A three-helix minibinder against a Bacillaceae thermonuclease family protein

The target, a thermonuclease family protein from Bacillaceae or possibly one domain of it, has this sequence: MNININTMEDLLYWYSAHVDRIIDGDTVVFSDLDLGFELVFKNKHGRLLGINAPELHAKDEETRFKANVSKEYLASRLTGQDVIIHSKEVDDFGRILCDVYLKEEYINQTILAEGYAVVFEPK

The starting binder, a helical miniprotein of 63 residues, is: SPETLLQIYVTMEQLKHFLGPKKMKKLYREFSKRIENGEDLSKILERLEEILREAVREKEEKQ

A model of the two together, with the target as the first chain:
């Protein structure tokens, strides 16, 4: 029986997490990140992959307003919720780079579609 | 509520059609702080709608 290694890898790197609070429109804090085997990371920052929210500390007042709207939107969806995340890497600041799912909803995509963030593609 | 946030966003975009850049800059600054401070979003929306109604009335009176 042939097992496709890419199919097996598609099952990897999924974790349960509890969202404590939102830092900004693309950054969350997980109070609990369940790694399995009774291992739980506490208070880990997650960075939503593929999106860039307006900066909370931007010089431009319109950008700061939009940043606060984006943050509040993400908070209204995720704060206090249990989510499933998919993550293969951590950035240089220790943030978990992740796709975030609330139930079956892909939140990274929803925040883009609602206009609270833009696509982030590193050059 | 996500619906209230959407209405706040839309109302601000509508205000851009009636107010100049200086007034819009002040509104963005003020309401950004109110959202950041956790003020009730329904109260924020009510105030923005009042500002929009006044702006529309003032424009119509100048015509």
């Amino acid at each position: 029986m042939n097992i496709n290694i890419n199919t097996m890898e598609d099952l990897l790197y999924w974790y349960s997490a509890h969202v404590d609070r939102i830092i900004d429109g693309d950054t969350v804090v997980f109070s609990d990140l369940d790694l399995g085997f009774e291992l739980v990371f506490k208070n880990k920052h997650g960075r939503l992959l593929g999106i860039n929210a307006p900066e909370l500390h931007a010089k431009d007042e319109e950008t700061r307003f939009k940043a606060n709207v984006s943050k509040e939107y993400l908070a209204s969806r995720l704060t206090g919720q249990d989510v499933i995340i998919h993550s293969k890497e951590v950035d240089d600041f220790g943030r978990i780079l992740c796709d975030v799912y609330l139930k079956e909803e892909y939140i990274n995509q929803t925040i883009l579609a609602e206009g609270y963030a833009v696509v982030f593609e590193p050059k | 509520s996500p619906e209230t946030l959407l209405q706040i966003y839309v109302t601000m975009e509508q205000l851009k059609h009636f107010l100049g850049p200086k007034k819009m800059k002040k509104l963005y600054r003020e309401f950004s702080k109110r959202i950041e401070n956790g003020e009730d979003l329904s109260k924020i929306l009510e105030r923005l709608e009042e500002i929009l109604r006044e702006a529309v009335r003032e424009k119509e009176e100048k015509q």

The site is a helical face of the target running from Glu61 to Arg77, with the region from Glu114 to Tyr116 alongside. One end is charged, with Glu61, Glu62, Arg64 and Lys66. Phe65, Asn68 and Val69 occupy the middle, and Glu72, Tyr73 and Ser76 lie farther along. The binder meets this face with its first two helices. All structures and binding outcomes described here are computed, not measured. Each variant is compared with its parent, the best design up to that point.

1. Two binder mutations come together: Leu5 to Tyr in helix 1 and Leu41 to Asp in helix 3. Leu5 lies against the target's Glu72 and Tyr73, while Leu41 only grazes Glu72. The pair is predicted to strengthen binding. Tyr5 keeps both of the leucine's partners and also reaches Val69, whereas Asp41 makes no lasting contact with the target. Elsewhere the binder's Pro2 meets Arg77 and its Glu13 forms a salt bridge with Lys66, although Lys16 also comes near that like charge and Ser32 gives up its original contacts. The broader aromatic surface at position 5 is a plausible source of the gain, but neither mutation is tried alone. Both are carried forward.

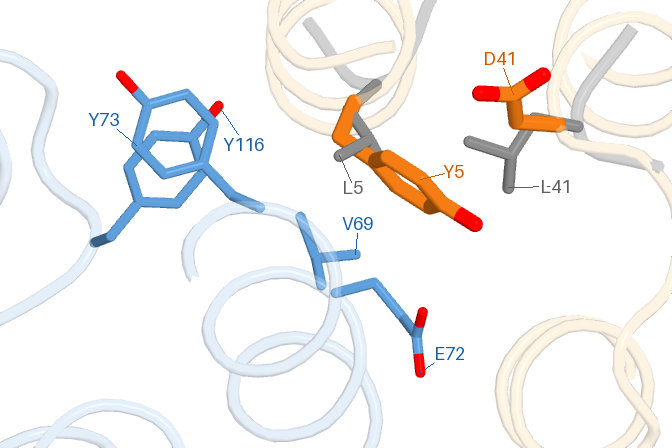
Leu5 to Tyr and Leu41 to Asp near the target's Val69, Glu72, Tyr73 and Tyr116, with old side chains in gray, new ones in orange and target residues in blue. The close-ups each come from a single predicted structure, whose polar contacts are dashed; the description keeps to bonds found in a majority of the models.

2. Phe31 to Leu changes a helix 2 residue that rests against the target's Phe65. Computed binding goes down sharply, and the variant has no reliable placement on the target, so there are no new contacts to inspect. Leucine is still hydrophobic, but it is smaller and lacks a flat ring. Phe65 probably needs the fuller cover that a phenylalanine gives it. The parent stays.

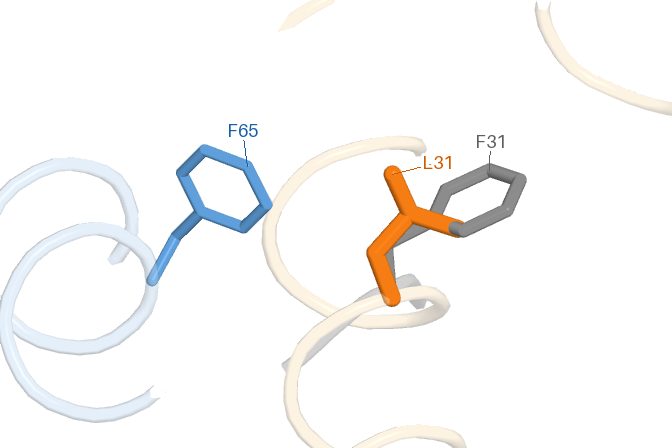
Phe31 to Leu, shown with the target's Phe65.

3. The binder's Tyr9, in helix 1, lies across the target's Lys66 and Val69, and here it becomes Asn. Predicted affinity decreases greatly, with no well-defined complex emerging. A tyrosine ring can cover both a valine and the hydrocarbon stem of a lysine. A short polar amide would likely leave that surface open, and the mutation is dropped.

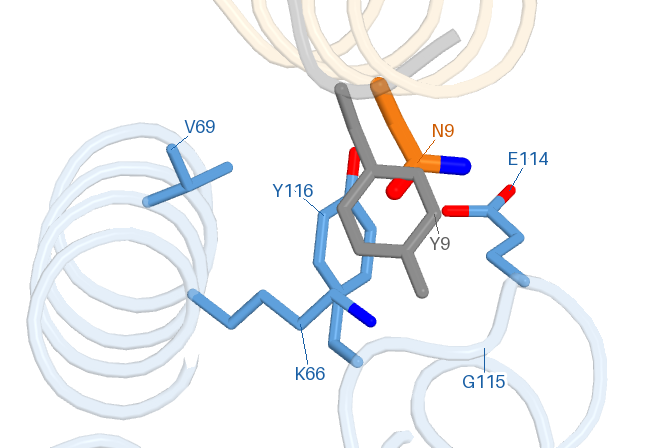
Tyr9 to Asn, laid onto the parent's pose, with the target's Lys66, Val69, Glu114, Gly115 and Tyr116.

4. Ser32 to Trp alters helix 2 at a point where, in the current parent, the serine hydrogen bonds to the backbone of the target's Phe65. This is expected to reduce affinity severely, and the binder's position becomes uncertain. A serine that reaches the target's main chain implies that the two proteins sit very close here. The indole probably has no room, and the hydroxyl is lost as well. Ser32 is kept.

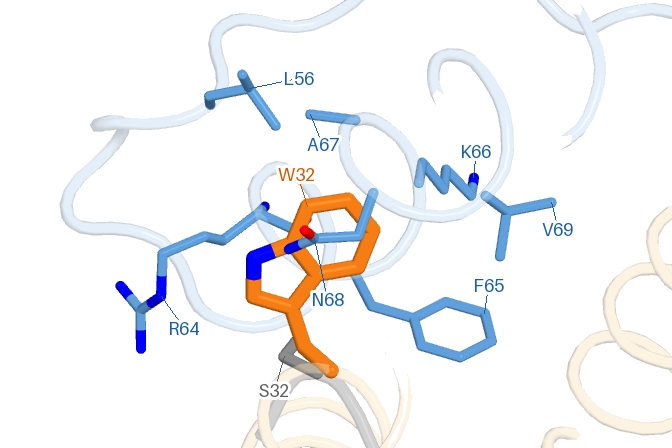
Ser32 to Trp, laid onto the parent's pose, with the target's Leu56 and the stretch from Arg64 to Val69.

5. Farther along helix 2, Ile35 to Leu replaces a side chain that touches the target's Phe65 and Asn68. Computed binding goes up. Leu35 holds both contacts and adds Val69, while the binder's Tyr5 trades Val69 for Ser76. The two isomers have the same volume, but leucine branches farther from the backbone, which seems to put its methyl groups in a better place on this patch. Its greater preference for helices may also help. This variant becomes the parent.

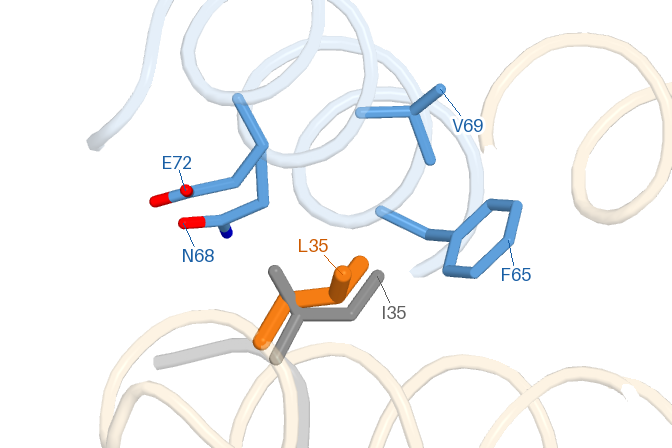
Ile35 to Leu, shown with the target's Phe65, Asn68, Val69 and Glu72.

6. Tyr28 to Met concerns a helix 2 residue that nestles among the target's Glu61, Glu62 and Phe65 and hydrogen bonds to Glu62. The mutation is predicted to weaken binding greatly, leaving no trustworthy model of the complex. Tyrosine suits a boundary between nonpolar and acidic surface, since it offers a ring to one and a hydroxyl to the other. Methionine has neither feature, which likely explains the loss, and it is not retained.

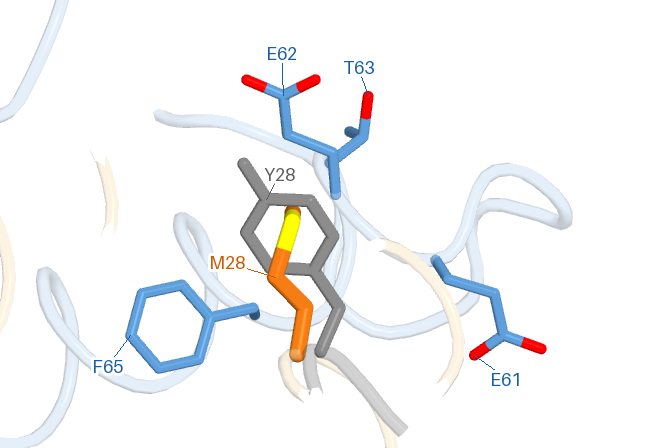
Tyr28 to Met, laid onto the parent's pose, with the target's Glu61, Glu62, Thr63 and Phe65.

7. Lys25 to Glu and Arg29 to Phe are made together, a turn apart on helix 2. Both original residues lean on the target's Glu61, and Arg29 forms a salt bridge with it. Predicted affinity decreases by a wide margin. Glu25 and Phe29 still touch Glu61, but the salt bridge is gone. Taking two positive charges away from an acidic patch and adding a negative one is a likely cause, though the blame cannot be divided between the mutations. Neither is kept.

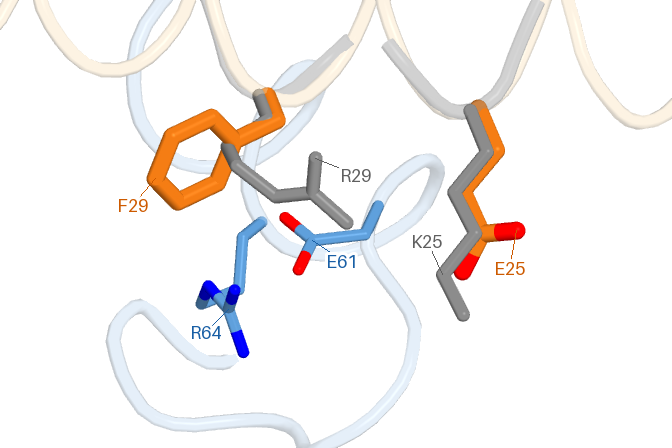
Lys25 to Glu and Arg29 to Phe, shown with the target's Glu61 and Arg64.

8. Tyr28 to Lys returns to the binder tyrosine that contacts Glu61, Glu62 and Phe65 and donates a hydrogen bond to Glu62. Computed binding falls steeply, and the variant finds no convincing way to dock. Lysine could in principle pair with either glutamate, but charge does not appear to make up for the tyrosine. Taken with the methionine variant, this suggests that a flexible chain cannot stand in for the rigid ring and its well-placed hydroxyl. Tyr28 remains.

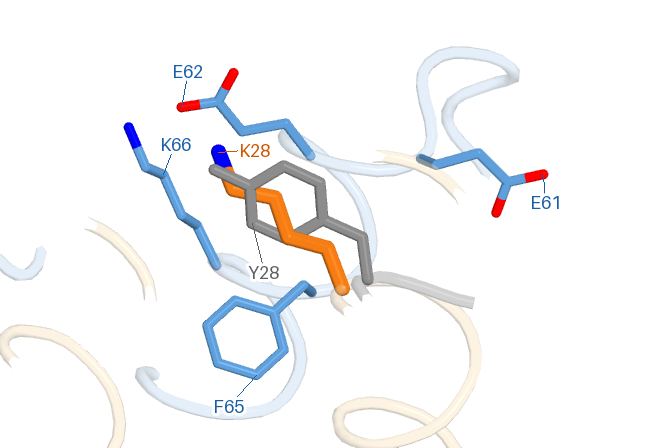
Tyr28 to Lys, laid onto the parent's pose, with the target's Glu61, Glu62, Phe65 and Lys66.

9. Near the end of helix 2, Glu36 sits against the target's Asn68 and hydrogen bonds to it. Changing Glu36 to Lys is expected to reduce affinity. The lysine only brushes Asn68, and the hydrogen bond disappears. A carboxylate can accept a hydrogen bond from the asparagine's amide, whereas a lysine can only donate, so the polar match is probably poorer. The parent is unchanged.

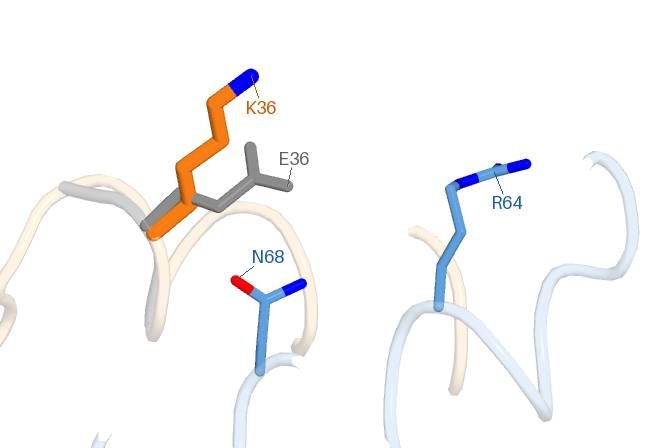
Glu36 to Lys, shown with the target's Arg64 and Asn68.

10. Glu13 to Arg reverses a charge on helix 1. The glutamate has mixed surroundings, forming a salt bridge with the target's Lys66 while lying close to the like charge of Glu62. The reversal is predicted to weaken binding drastically, and no dependable binding geometry results. Arginine might relieve the repulsion from Glu62, but it would break the bridge and bring a bulky cation up to Lys66. The pairing with Lys66 seems to matter more, and Glu13 stays.

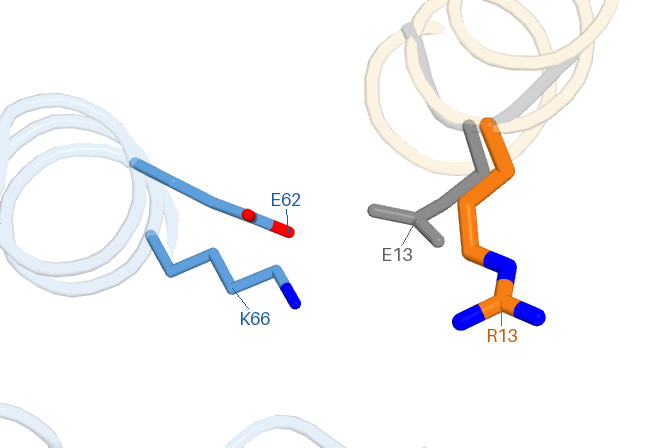
Glu13 to Arg, laid onto the parent's pose, with the target's Glu62 and Lys66.

11. Tyr5 to Arg revisits the helix 1 position that now contacts the target's Glu72, Tyr73 and Ser76. Predicted affinity drops a long way, and the binder can no longer be placed with any certainty. Although Glu72 offers arginine a possible partner, the residues that work better here, leucine and tyrosine, are both uncharged and good at covering surface. Nonpolar contact probably counts for more than an ion pair at this spot. The tyrosine is retained.

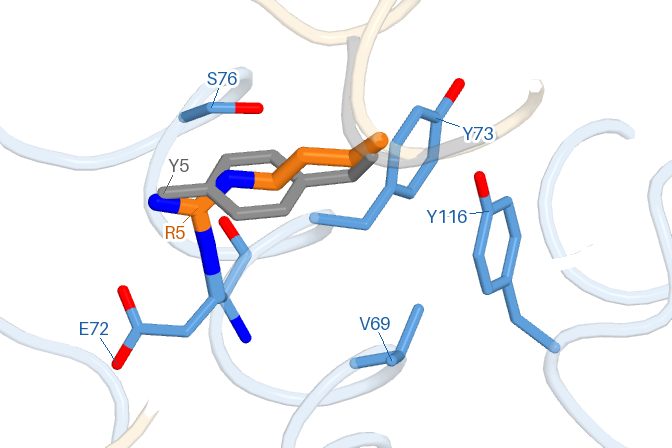
Tyr5 to Arg, shown with the target's Val69, Glu72, Tyr73, Ser76 and Tyr116.

12. This variant combines Tyr9 to His with Glu36 to Ile. In the parent, Tyr9 covers the target's Lys66 and Val69, and Glu36 touches and hydrogen bonds to Asn68. Together the mutations are expected to reduce affinity greatly, and the modelled complex is unreliable. Histidine is smaller and more polar than tyrosine, and isoleucine has no side-chain group for hydrogen bonding. Either could be responsible, since both positions have already proved sensitive to other replacements. Both are discarded.

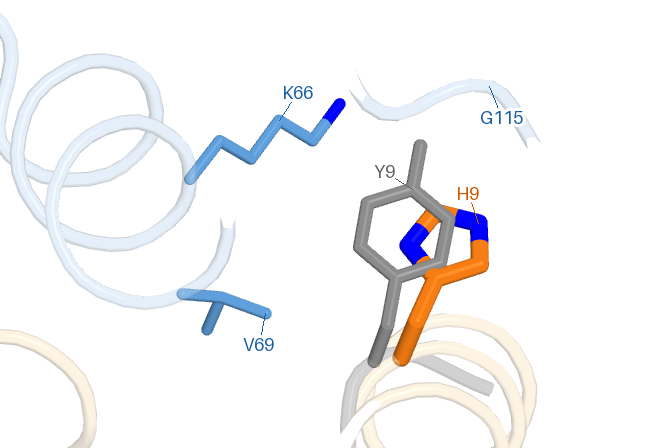
Tyr9 to His, laid onto the parent's pose, with the target's Lys66, Val69 and Gly115.

13. Lys16 to Arg keeps the charge of a helix 1 residue that forms a salt bridge with the target's Glu62 and lies near Lys66. Computed binding goes down. Arg16 loses the bridge but remains close to the positive charge of Lys66, so it keeps the unfavorable half of the arrangement. The larger guanidinium group apparently cannot take up the position of the lysine's amino group. Lys16 is kept.

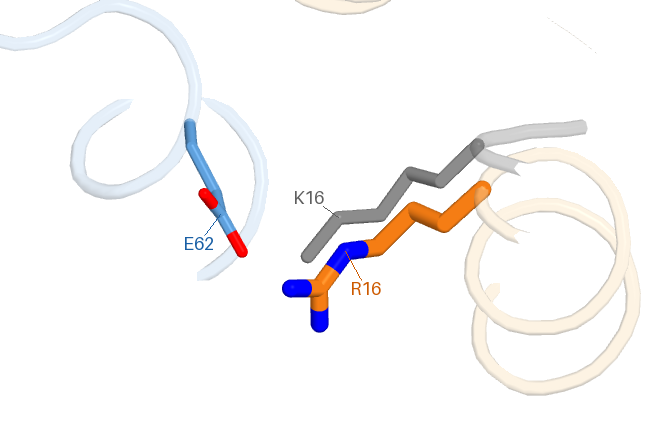
Lys16 to Arg, shown with the target's Glu62.

14. Leu6 to Asn changes a helix 1 residue whose link to the target is a backbone hydrogen bond with Tyr116. Predicted affinity increases. Asn6 preserves that bond, adds a further hydrogen bond to Tyr116 and comes into contact with Tyr73. The leucine side chain seems to have contributed little, whereas a compact amide can use a polar partner at the edge of the site. The variant becomes the new parent.

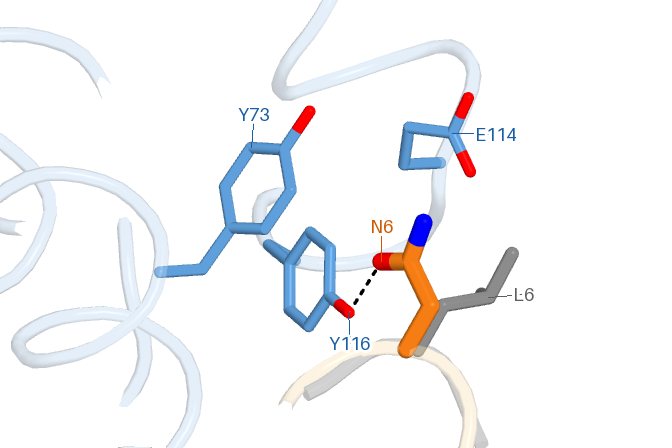
Leu6 to Asn, shown with the target's Tyr73, Glu114 and Tyr116.

15. At the start of helix 1, Pro2 tucks against the target's Tyr73, Ser76 and Arg77. Mutating Pro2 to Leu is predicted to weaken binding substantially. Leu2 still touches Tyr73 and Arg77, but both it and the binder's Tyr5 lose Ser76. Proline is compact and well suited to the first turn of a helix, so the longer leucine may shift this end of the binder, though the lost contacts alone hardly account for so large a drop. Pro2 stays.

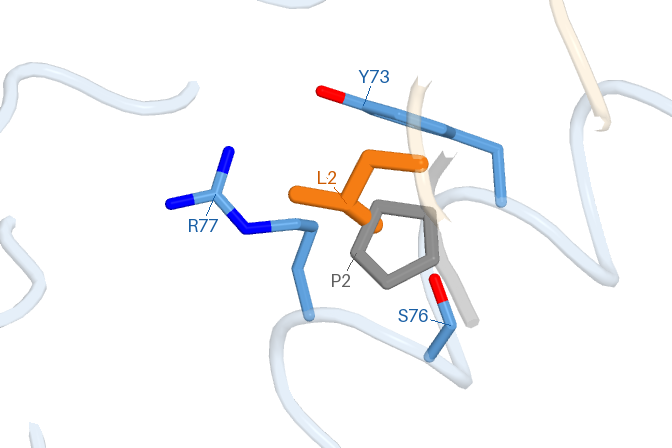
Pro2 to Leu, shown with the target's Tyr73, Ser76 and Arg77.

16. Lys25 to Arg exchanges one basic residue for another where helix 2 leans on the target's Glu61. Computed binding is essentially unchanged. Arg25 makes the same contact with Glu61 and nothing more. Unlike Lys16, this lysine has no salt bridge to lose, which may be why the same exchange is tolerated here. With no gain, the parent is retained.

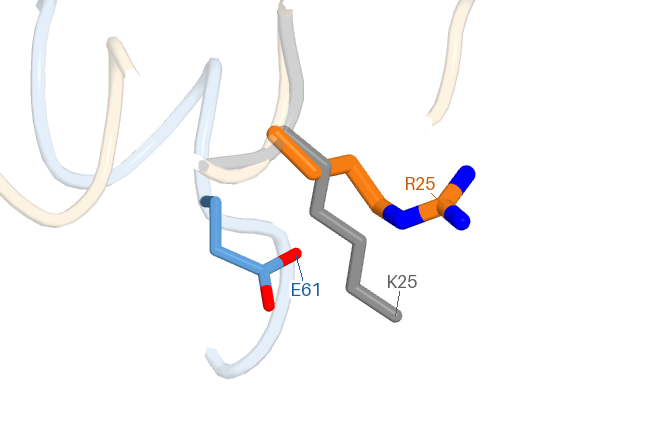
Lys25 to Arg, shown with the target's Glu61.

The best design is variant 14, which carries Leu5 to Tyr, Leu6 to Asn, Ile35 to Leu and Leu41 to Asp. It is predicted to bind much more strongly than the starting binder, and its interface is modelled with confidence. Its sequence is: SPETYNQIYVTMEQLKHFLGPKKMKKLYREFSKRLENGEDDSKILERLEEILREAVREKEEKQ

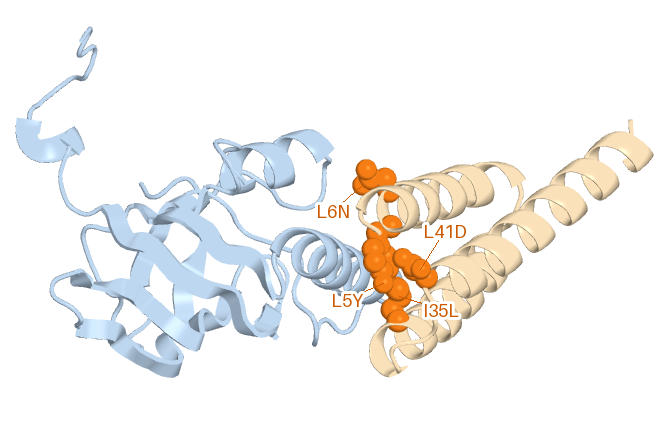
The final complex, with the target in pale blue, the binder in pale orange and the side chains that differ from the start as orange spheres.

The predictions favor a binder that encloses the target's Phe65. In the final model this is done by the binder's Ile8, Met12, Tyr28, Phe31 and Leu35, of which the first two were never varied. Aromatic rings are preferred at 28 and 31, with the hydroxyl of Tyr28 reaching Glu62, and leucine suits position 35 better than isoleucine. A small serine at 32 fits against the target's backbone. Along helix 1, the predictions favor Tyr9 over the target's Lys66 and Val69, Tyr5 against Glu72, Tyr73 and Ser76, and a compact Pro2 beside Ser76 and Arg77.

Around this core, the favored polar residues each have a specific target partner: Asn6 with Tyr116, Glu13 with Lys66, Lys16 with Glu62, Arg29 with Glu61 and Glu36 with Asn68. Position 25 accepts either lysine or arginine. The predictions argue against trading interface rings for smaller or flexible side chains, adding bulk at 32 or 2, reversing the charge at 13 or 36, and stripping the positive charge that faces Glu61. Even a replacement of like charge is disfavored at 16, where it costs the salt bridge.